# Tuning an antibody against small redox-active disulfide protein 2

The target is bacterial small redox-active disulfide protein 2: MQIKILGSGCKKCVTLGENTQAALASLGLEADVLKVTDFAEIAAHGVMSTPALAIDDKVVSVGKVLSADEVAALLKAR

The starting antibody Fv, numbered sequentially along its heavy (H:) and light (L:) chains, is: VH: QVQLVQSGAEVKKPGASVKVSCKASGYDIADLIINWVRQAPGQGLEWMGWIIVRLGITNYAQKVQGRVTMTADTSTSTAYMDLRSLRSDDTAVYYCARYEFHDDVFIMDVWGQGTTVTVSS VL: DIVMTQTPLSLSVTPGQPASISCKSSQSLDHPYVPILLYWYLQKPGQPPQLLIYKLSNRFSGVPDRFSGSGSGTDFTLKISRVEAEDVGIYYCMQTDKGKSTFGQGTKVEIK

Modelled complex:
């Protein structure tokens, strides 16, 4: 499973990344978590607002800092 | 400071093609996403599509899909919009506009001056 | 495609009076985990469009605080608390969904 954090690397992106790691830990899941900071690659995913979260190349959230519980819910629903 | 300077007015017959240019200065066009937006006389704005210049990836409005090609030449810092099979209702002012990444979103903050394309018999 | 419908199409306003422009989308712009990417542009006579509002309610740099945007679901509003002569032009709402943008038809604002 591959998870992408799309955004400029700002504080919001860091927080989303931390919440994603916490969600993975709470579910006992393993994933490669990648940071995508290049604006052209961000736009190429169809992302028009950051931070964004993608799970196996499916964008599941844009423009919000999801809590660990919200990320966990999205991981379960996949 | 980024400026977008467009090519001059064009007069075309139905069935022809037009290629409008948009030259960027003050920035490397390879770092830009260029939108194309048109405006028919007395009408509103119509988004046509964009190009992610560095990746060559395009996204076209459904209405012009199949008739439009958006390209760029990074060596001349110029984006192009090529519209084929022209009809009289393609008569419009054609604008290029860059996306800027601002406050976590993309905005169209810099616009070219516009290029008038007239399609008439 | 999402259709954006503006009302009214034309306003004639006495200087110093408020103005309000409605923009309706054909589909809800409210989605779980997706913010509303709604924009307002002003096209002054003889000029290309200029950005006023992004992300529903954020004023772009240099835009006076008499301009405000609001709304949710399918219903969005631009308000001008006191219209000035320099505010004359055509106002457009615009949405972006997965990178595809659509504009409203425009609302022409004139001074009486």
């Amino acid at each position: 499973m591959q998870i992408k954090i799309l955004g400029s690397g700002c504080k919001k992106c860091v927080t989303l990344g931390e919440n994603t790691q916490a969600a993975l830990a709470s579910l006992g899941l393993e994933a490669d978590v990648l940071k995508v900071t290049d604006f052209a690659e961000i736009a190429a995913h169809g992302v028009m607002s950051t931070p964004a979260l993608a799970i196996d190349d499916k964008v599941v959230s844009v423009g919000k800092v999801l809590s660990a519980d919200e990320v966990a819910a999205l991981l379960k629903a996949r | 400071q980024v400026q977008l300077v467009q090519s001059g007015a064009e007069v075309k017959k139905p069935g022809a093609s037009v290629k409008v240019s948009c030259k960027a200065s003050g920035y490397d066009i390879a770092d830009l996403i260029i939108n194309w937006v048109r405006q028919a006389p007395g009408q509103g704005l119509e988004w046509m599509g964009w190009i992610i210049v560095r990746l060559g990836i395009t996204n076209y409005a459904q209405k012009v899909q199949g008739r439009v090609t958006m390209t760029a030449d990074t060596s001349t810092s110029t984006a192009y919009m090529d519209l084929r099979s022209l009809r009289s209702d393609d008569t419009a002012v054609y604008y290029c506009a860059r996306y800027e990444f601002h406050d976590d979103v993309f905005i169209m903050d810099v616009w070219g001056q516009g290029t008038t394309v007239t399609v008439s018999s | 495609d999402i259709v954006m419908t503006q009302t009214p199409l034309s306003l004639s306003v006495t200087p110093g009076q408020p103005a309000s422009i409605s923009c309706k989308s054909s589909q809800s712009l409210d989605h779980p985990y997706v913010p509303i990417l709604l924009y307002w542009y002003l096209q002054k006579p003889g000029q290309p469009p200029q950005l006023l509002i992004y992300k529903l309610s954020n004023r772009f740099s240099g835009v006076p605080d008499r301009f405000s945007g609001s709304g949710s679901g399918t219903d969005f509003t631009l308000k001008i608390s006191r219209v000035e002569a320099e505010d004359v032009g055509i106002y457009y709402c615009m949405q972006t969904d997965k990178g595809k943008s659509t504009f409203g038809q425009g609302t022409k604002v004139e001074i009486k």

All structures and binding effects here are computed predictions, not laboratory measurements.

## L:proline 32 to leucine

L:Pro32 makes no lasting contact with the target. Does a design with leucine here outbind the starting antibody? Yes, it is predicted to, and it becomes the baseline, the design on which further mutations are built. Leucine finds no consistent partner either, so the contacts do not explain the gain.

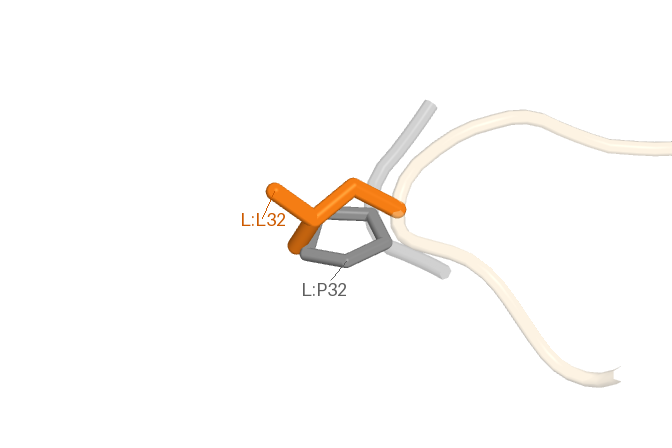
L:proline 32 to leucine, old side chain gray and new orange; target residues, blue in close-ups, are too distant to appear. Each close-up shows one of several predicted models, with close polar atoms joined by dashes; the description keeps to bonds found in a majority of the models.

## H:phenylalanine 101 to arginine

H:Phe101 rests against target Phe39 and Thr50. Would swapping in arginine be an upgrade? No, the prediction is a downgrade, and phenylalanine stays. Arginine keeps Phe39, reaches target Ser8 and hydrogen-bonds to the backbone of target Thr37, but leaves Thr50. Even with contacts gained elsewhere, a flexible, charged chain seems a poor substitute for the ring.

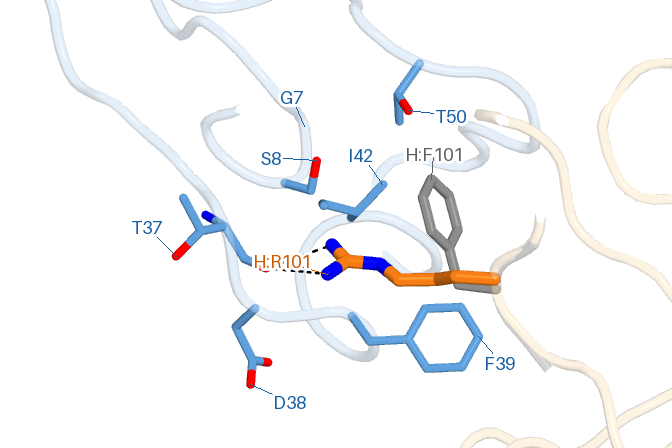
H:phenylalanine 101 to arginine, with target Ser8, Thr37, Phe39 and Thr50.

## L:threonine 96 to serine

L:Thr96 touches target Met48. Does serine help, hurt or make no difference? It hurts predicted binding, so threonine stays. Serine lacks threonine's methyl group and only grazes Met48, a loss that may outweigh the new contacts made by L:Tyr33 and L:Pro35.

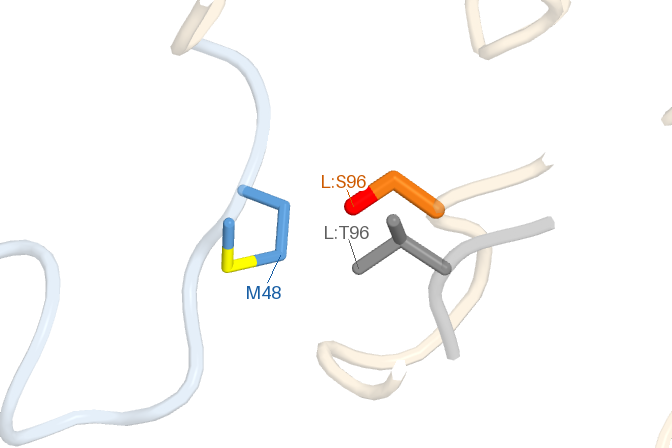
L:threonine 96 to serine, with target Met48.

## L:isoleucine 36 to aspartate

L:Ile36 has no regular partner on the target. Does aspartate compromise binding? No, it brings a large predicted improvement, and joins L:Leu32 in the baseline.

Aspartate itself only brushes target Ser49 and Gly63, but the interface shifts elsewhere. L:Gly99 gains a backbone-to-backbone hydrogen bond with target Gly46, and H:Asp104 trades a side-chain hydrogen bond to target Thr50 for one from its backbone. L:Lys55 also ends up near target Lys12, a potentially repulsive pairing. The benefit is probably indirect, perhaps from loops settling differently.

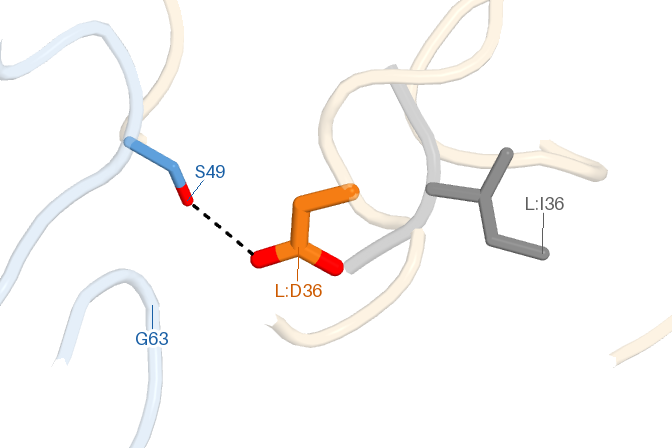
L:isoleucine 36 to aspartate, with target Ser49 and Gly63.

## H:isoleucine 52 to tryptophan

H:Ile52 lies against Ala40, Ala43 and Ala44 on a target helix. Does tryptophan outperform the baseline? No, it is predicted to bind far worse and is dropped. The ring contacts target Ala40, Glu41 and Ala44, while H:Leu55 loses its hold on Ala40 and Glu41. Alanines let a partner approach closely, so the bulky ring probably crowds out its neighbor.

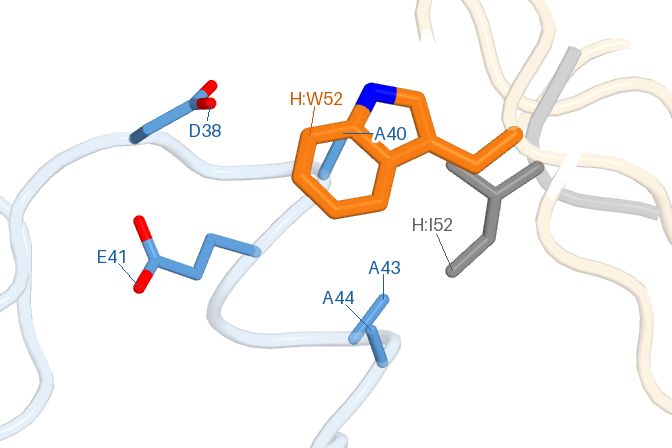
H:isoleucine 52 to tryptophan, with target Ala40, Glu41, Ala43 and Ala44.

## H:phenylalanine 106 to tryptophan

H:Phe106 nestles among target Phe39, Ala43 and Met48, and its backbone hydrogen-bonds to that of Met48. Would tryptophan be an upgrade? No, it is a large computed downgrade, and phenylalanine stays. Tryptophan touches the same residues but exchanges the Met48 bond for one to the backbone of target Val47. Fitting the larger ring likely pulls the loop out of position.

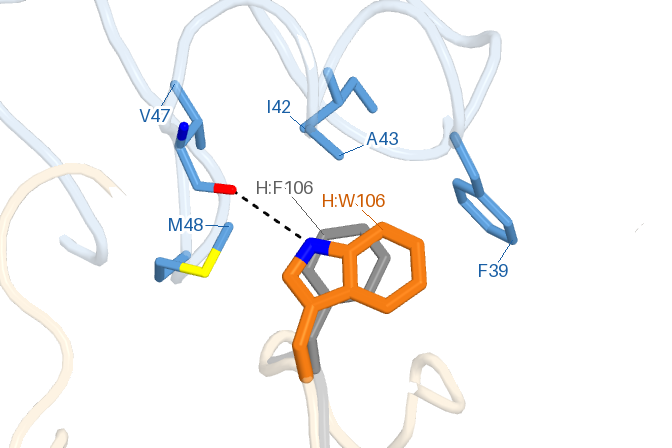
H:phenylalanine 106 to tryptophan, with target Phe39, Ala43, Val47 and Met48.

## L:leucine 32 to tryptophan

In the current baseline, L:Leu32 skims target Val60, Ser61, Val62 and Leu74. Is tryptophan helpful, harmful or neutral? It is neutral in the prediction, so leucine stays. Tryptophan settles against Val60 and Ser61 and forms a backbone-to-backbone hydrogen bond with Val62, yet these added contacts bring no evident benefit.

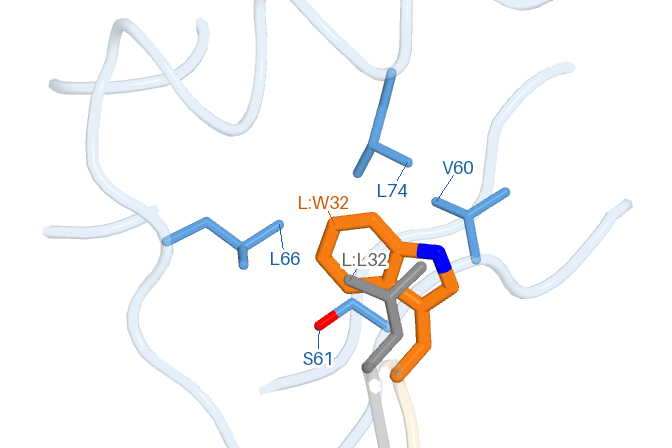
L:leucine 32 to tryptophan, with target Val60, Ser61, Leu66 and Leu74.

## L:leucine 32 to proline

L:Leu32 lies loosely along the target strand from Val60 to Val62. Does restoring the original proline compromise binding? No, it is predicted to match the baseline, which is kept. Proline only grazes target Val60. Leucine's earlier advantage apparently fades once L:Asp36 is present.

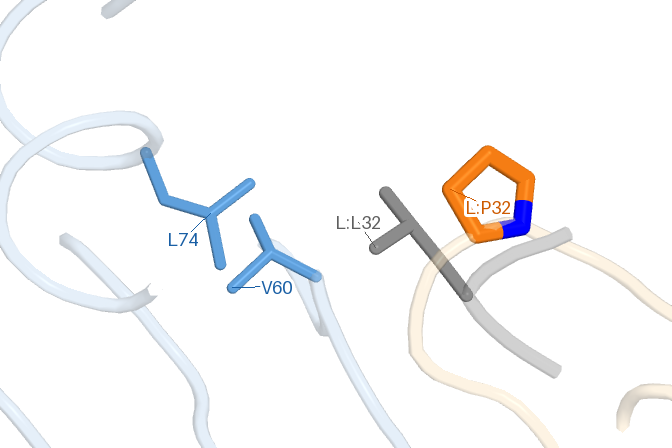
L:leucine 32 to proline, with target Val60 and Leu74.

## L:leucine 32 to threonine

L:Leu32 lightly touches that strand and target Leu74. Does the smaller, more polar threonine outperform it? No, the modelled designs perform alike, and leucine remains. Threonine has no persistent target contact, suggesting that leucine's glancing ones contribute little.

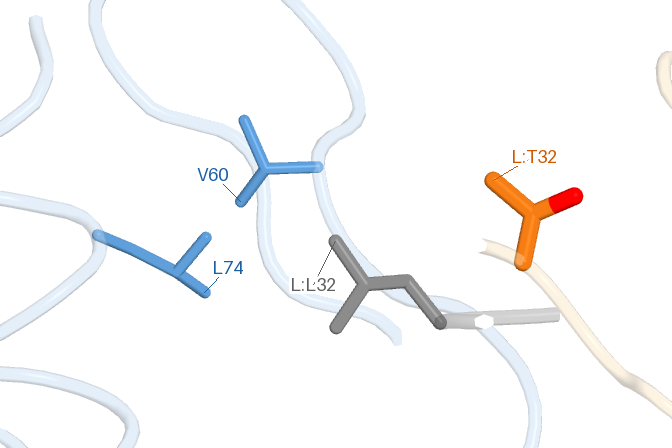
L:leucine 32 to threonine, with target Val60 and Leu74.

## H:aspartate 104 to lysine

H:Asp104 forms a salt bridge with target Lys12 and hydrogen-bonds through its backbone to target Thr50. Would lysine be an upgrade? No, it is a predicted downgrade, and aspartate stays. The backbone-to-backbone bond with Thr50 survives, but the bond to its side chain and the salt bridge disappear. Replacing an attraction to Lys12 with a like charge is the likely cost.

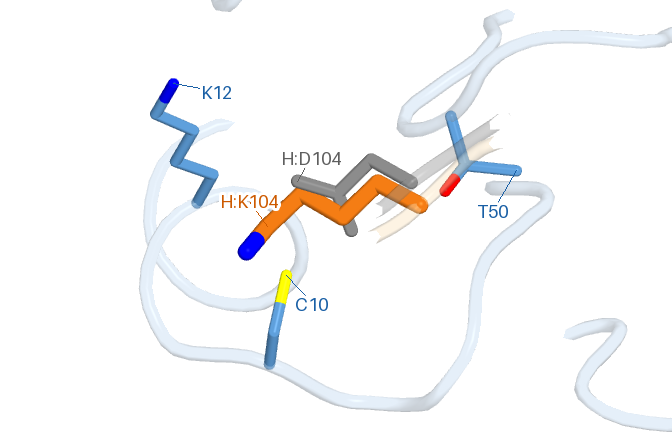
H:aspartate 104 to lysine, with target Cys10, Lys12 and Thr50.

## L:leucine 32 to methionine

L:Leu32 brushes target Val60, Ser61, Val62 and Leu74. Does methionine help, hurt or leave binding unchanged? The computed effect is neutral, and the baseline stands. Methionine skims Val60, Ser61 and Val62, so one loosely placed hydrophobic chain seems as good as another.

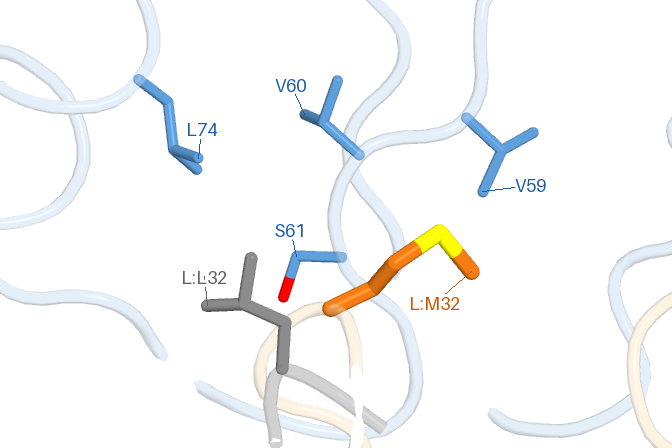
L:leucine 32 to methionine, with target Val59, Val60, Ser61 and Leu74.

## H:arginine 54 to lysine

H:Arg54 forms a salt bridge with target Asp38. Does lysine compromise binding? No, predicted binding matches the baseline, which keeps arginine. Lysine makes the same bridge, suggesting that either positive side chain can serve this acidic partner.

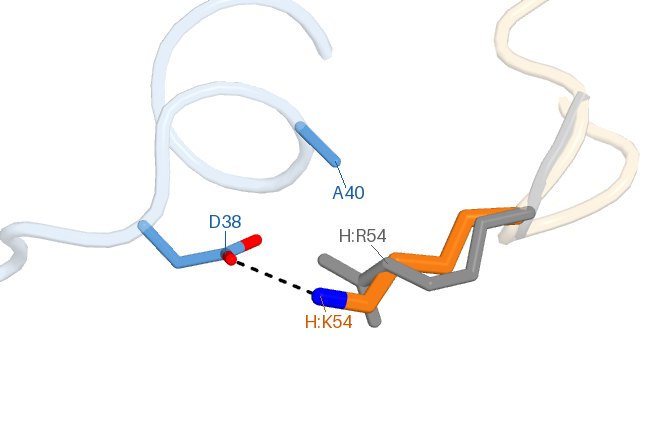
H:arginine 54 to lysine, with target Asp38 and Ala40.

## L:tyrosine 33 to asparagine

In the baseline, L:Tyr33 leans on target Val62. Does a design with asparagine perform better? No, the two are expected to bind alike, and tyrosine stays. Asparagine hardly reaches Val62, and the bond between L:Gly99 and target Gly46 is lost. Neither contact seems essential, so that bond alone is unlikely to explain the gain from L:Asp36.

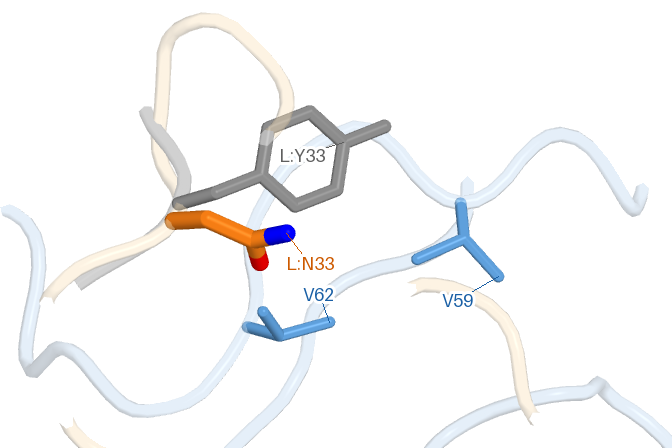
L:tyrosine 33 to asparagine, with target Val59 and Val62.

## L:leucine 32 to lysine

L:Leu32 sits just within reach of target Val60, Ser61, Val62 and Leu74. Would swapping in lysine be an upgrade? No, the prediction is more of a wash, and leucine is kept. Lysine makes no sustained contact, and its charge may simply stay in water, away from this largely nonpolar patch.

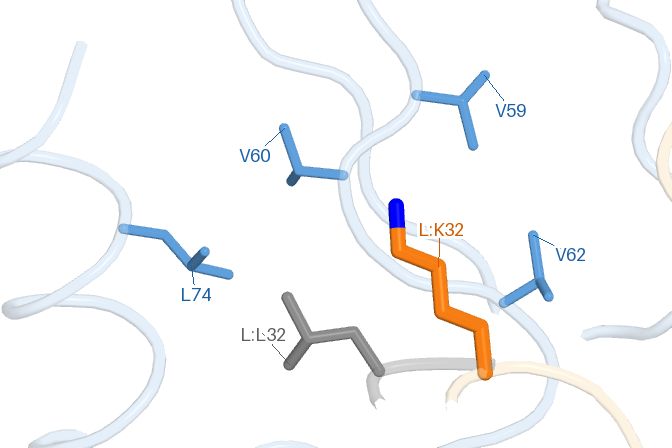
L:leucine 32 to lysine, with target Val59, Val60, Val62 and Leu74.

## L:threonine 96 to serine, with L:Asp36 present

L:Thr96 still contacts target Met48, but the baseline now carries L:Asp36. Is serine helpful, harmful or neutral in this setting? It is predicted to be neutral, and threonine remains. Serine again only grazes Met48, so that contact does not explain why the earlier penalty vanishes. The shifted interface may depend less on this position.

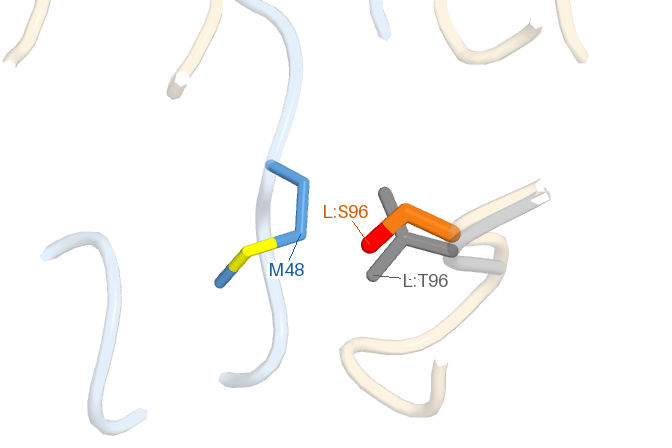
L:threonine 96 to serine, beside target Met48.

## L:leucine 37 to isoleucine

L:Leu37 presses against target Met48 and Ser49. Does isoleucine compromise binding? No, the modelled design matches the baseline, which is retained. Isoleucine branches closer to the backbone, and it keeps Ser49 while losing Met48. Other binder residues around that methionine may cover it well enough.

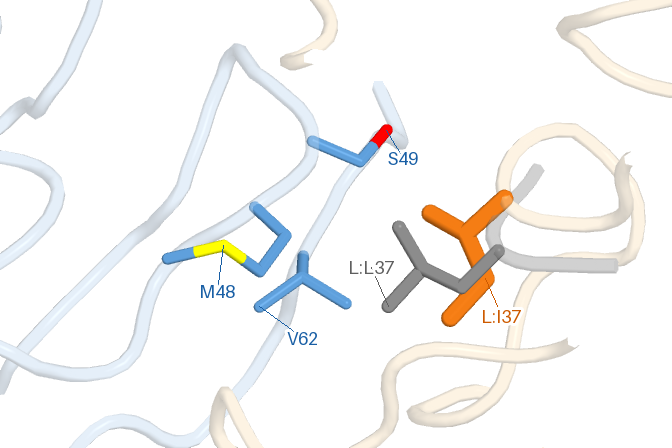
L:leucine 37 to isoleucine, with target Met48, Ser49 and Val62.

## H:phenylalanine 101 to glutamate

H:Phe101 spans target Phe39 and Thr50. Does glutamate outperform it? No, it underperforms in the prediction and is dropped. Glutamate makes only faint contact with target Ser8, Phe39 and Thr50, and H:Asp104 loses a backbone hydrogen bond to Thr50. Since both charges fare worse here, the common cause is probably the missing hydrophobic ring.

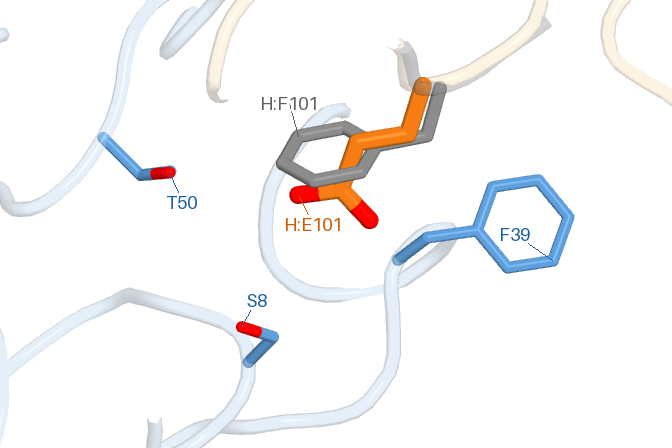
H:phenylalanine 101 to glutamate, with target Ser8, Phe39 and Thr50.

## The resulting design and its lessons

The best design carries L:proline 32 to leucine and L:isoleucine 36 to aspartate. It is predicted to bind far better than the start, with a confidently modelled interface.

Its sequence is: VH: QVQLVQSGAEVKKPGASVKVSCKASGYDIADLIINWVRQAPGQGLEWMGWIIVRLGITNYAQKVQGRVTMTADTSTSTAYMDLRSLRSDDTAVYYCARYEFHDDVFIMDVWGQGTTVTVSS VL: DIVMTQTPLSLSVTPGQPASISCKSSQSLDHLYVPDLLYWYLQKPGQPPQLLIYKLSNRFSGVPDRFSGSGSGTDFTLKISRVEAEDVGIYYCMQTDKGKSTFGQGTKVEIK

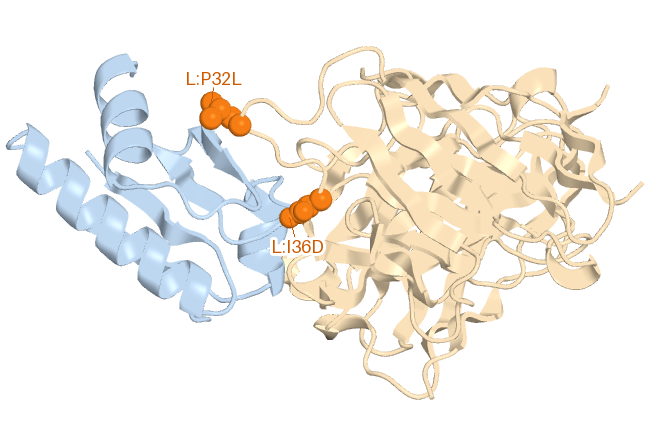
The whole complex, target pale blue and binder pale orange, with the mutated side chains L:Leu32 and L:Asp36 as orange spheres.

The predictions favor closely fitted hydrophobic side chains against the target helix from Phe39 to Ala44 and the loop from Met48 to Thr50: isoleucine at H:52 and phenylalanine at H:101 and H:106. H:Leu55, H:Tyr99 and H:Val105 also line this surface but are untested. Nearby, the favored design pairs opposite charges, with aspartate at H:104 for target Lys12 and arginine at H:54 for target Asp38, where lysine does equally well.

In the light chain, the predictions strongly favor aspartate over isoleucine at L:36, despite its slight contact. With it present, L:32 accepts very different side chains, and asparagine at L:33, isoleucine at L:37 and serine at L:96 are each tolerated. The predictions argue against tryptophan at H:52 or H:106, a charged side chain at H:101, and reversing the charge at H:104.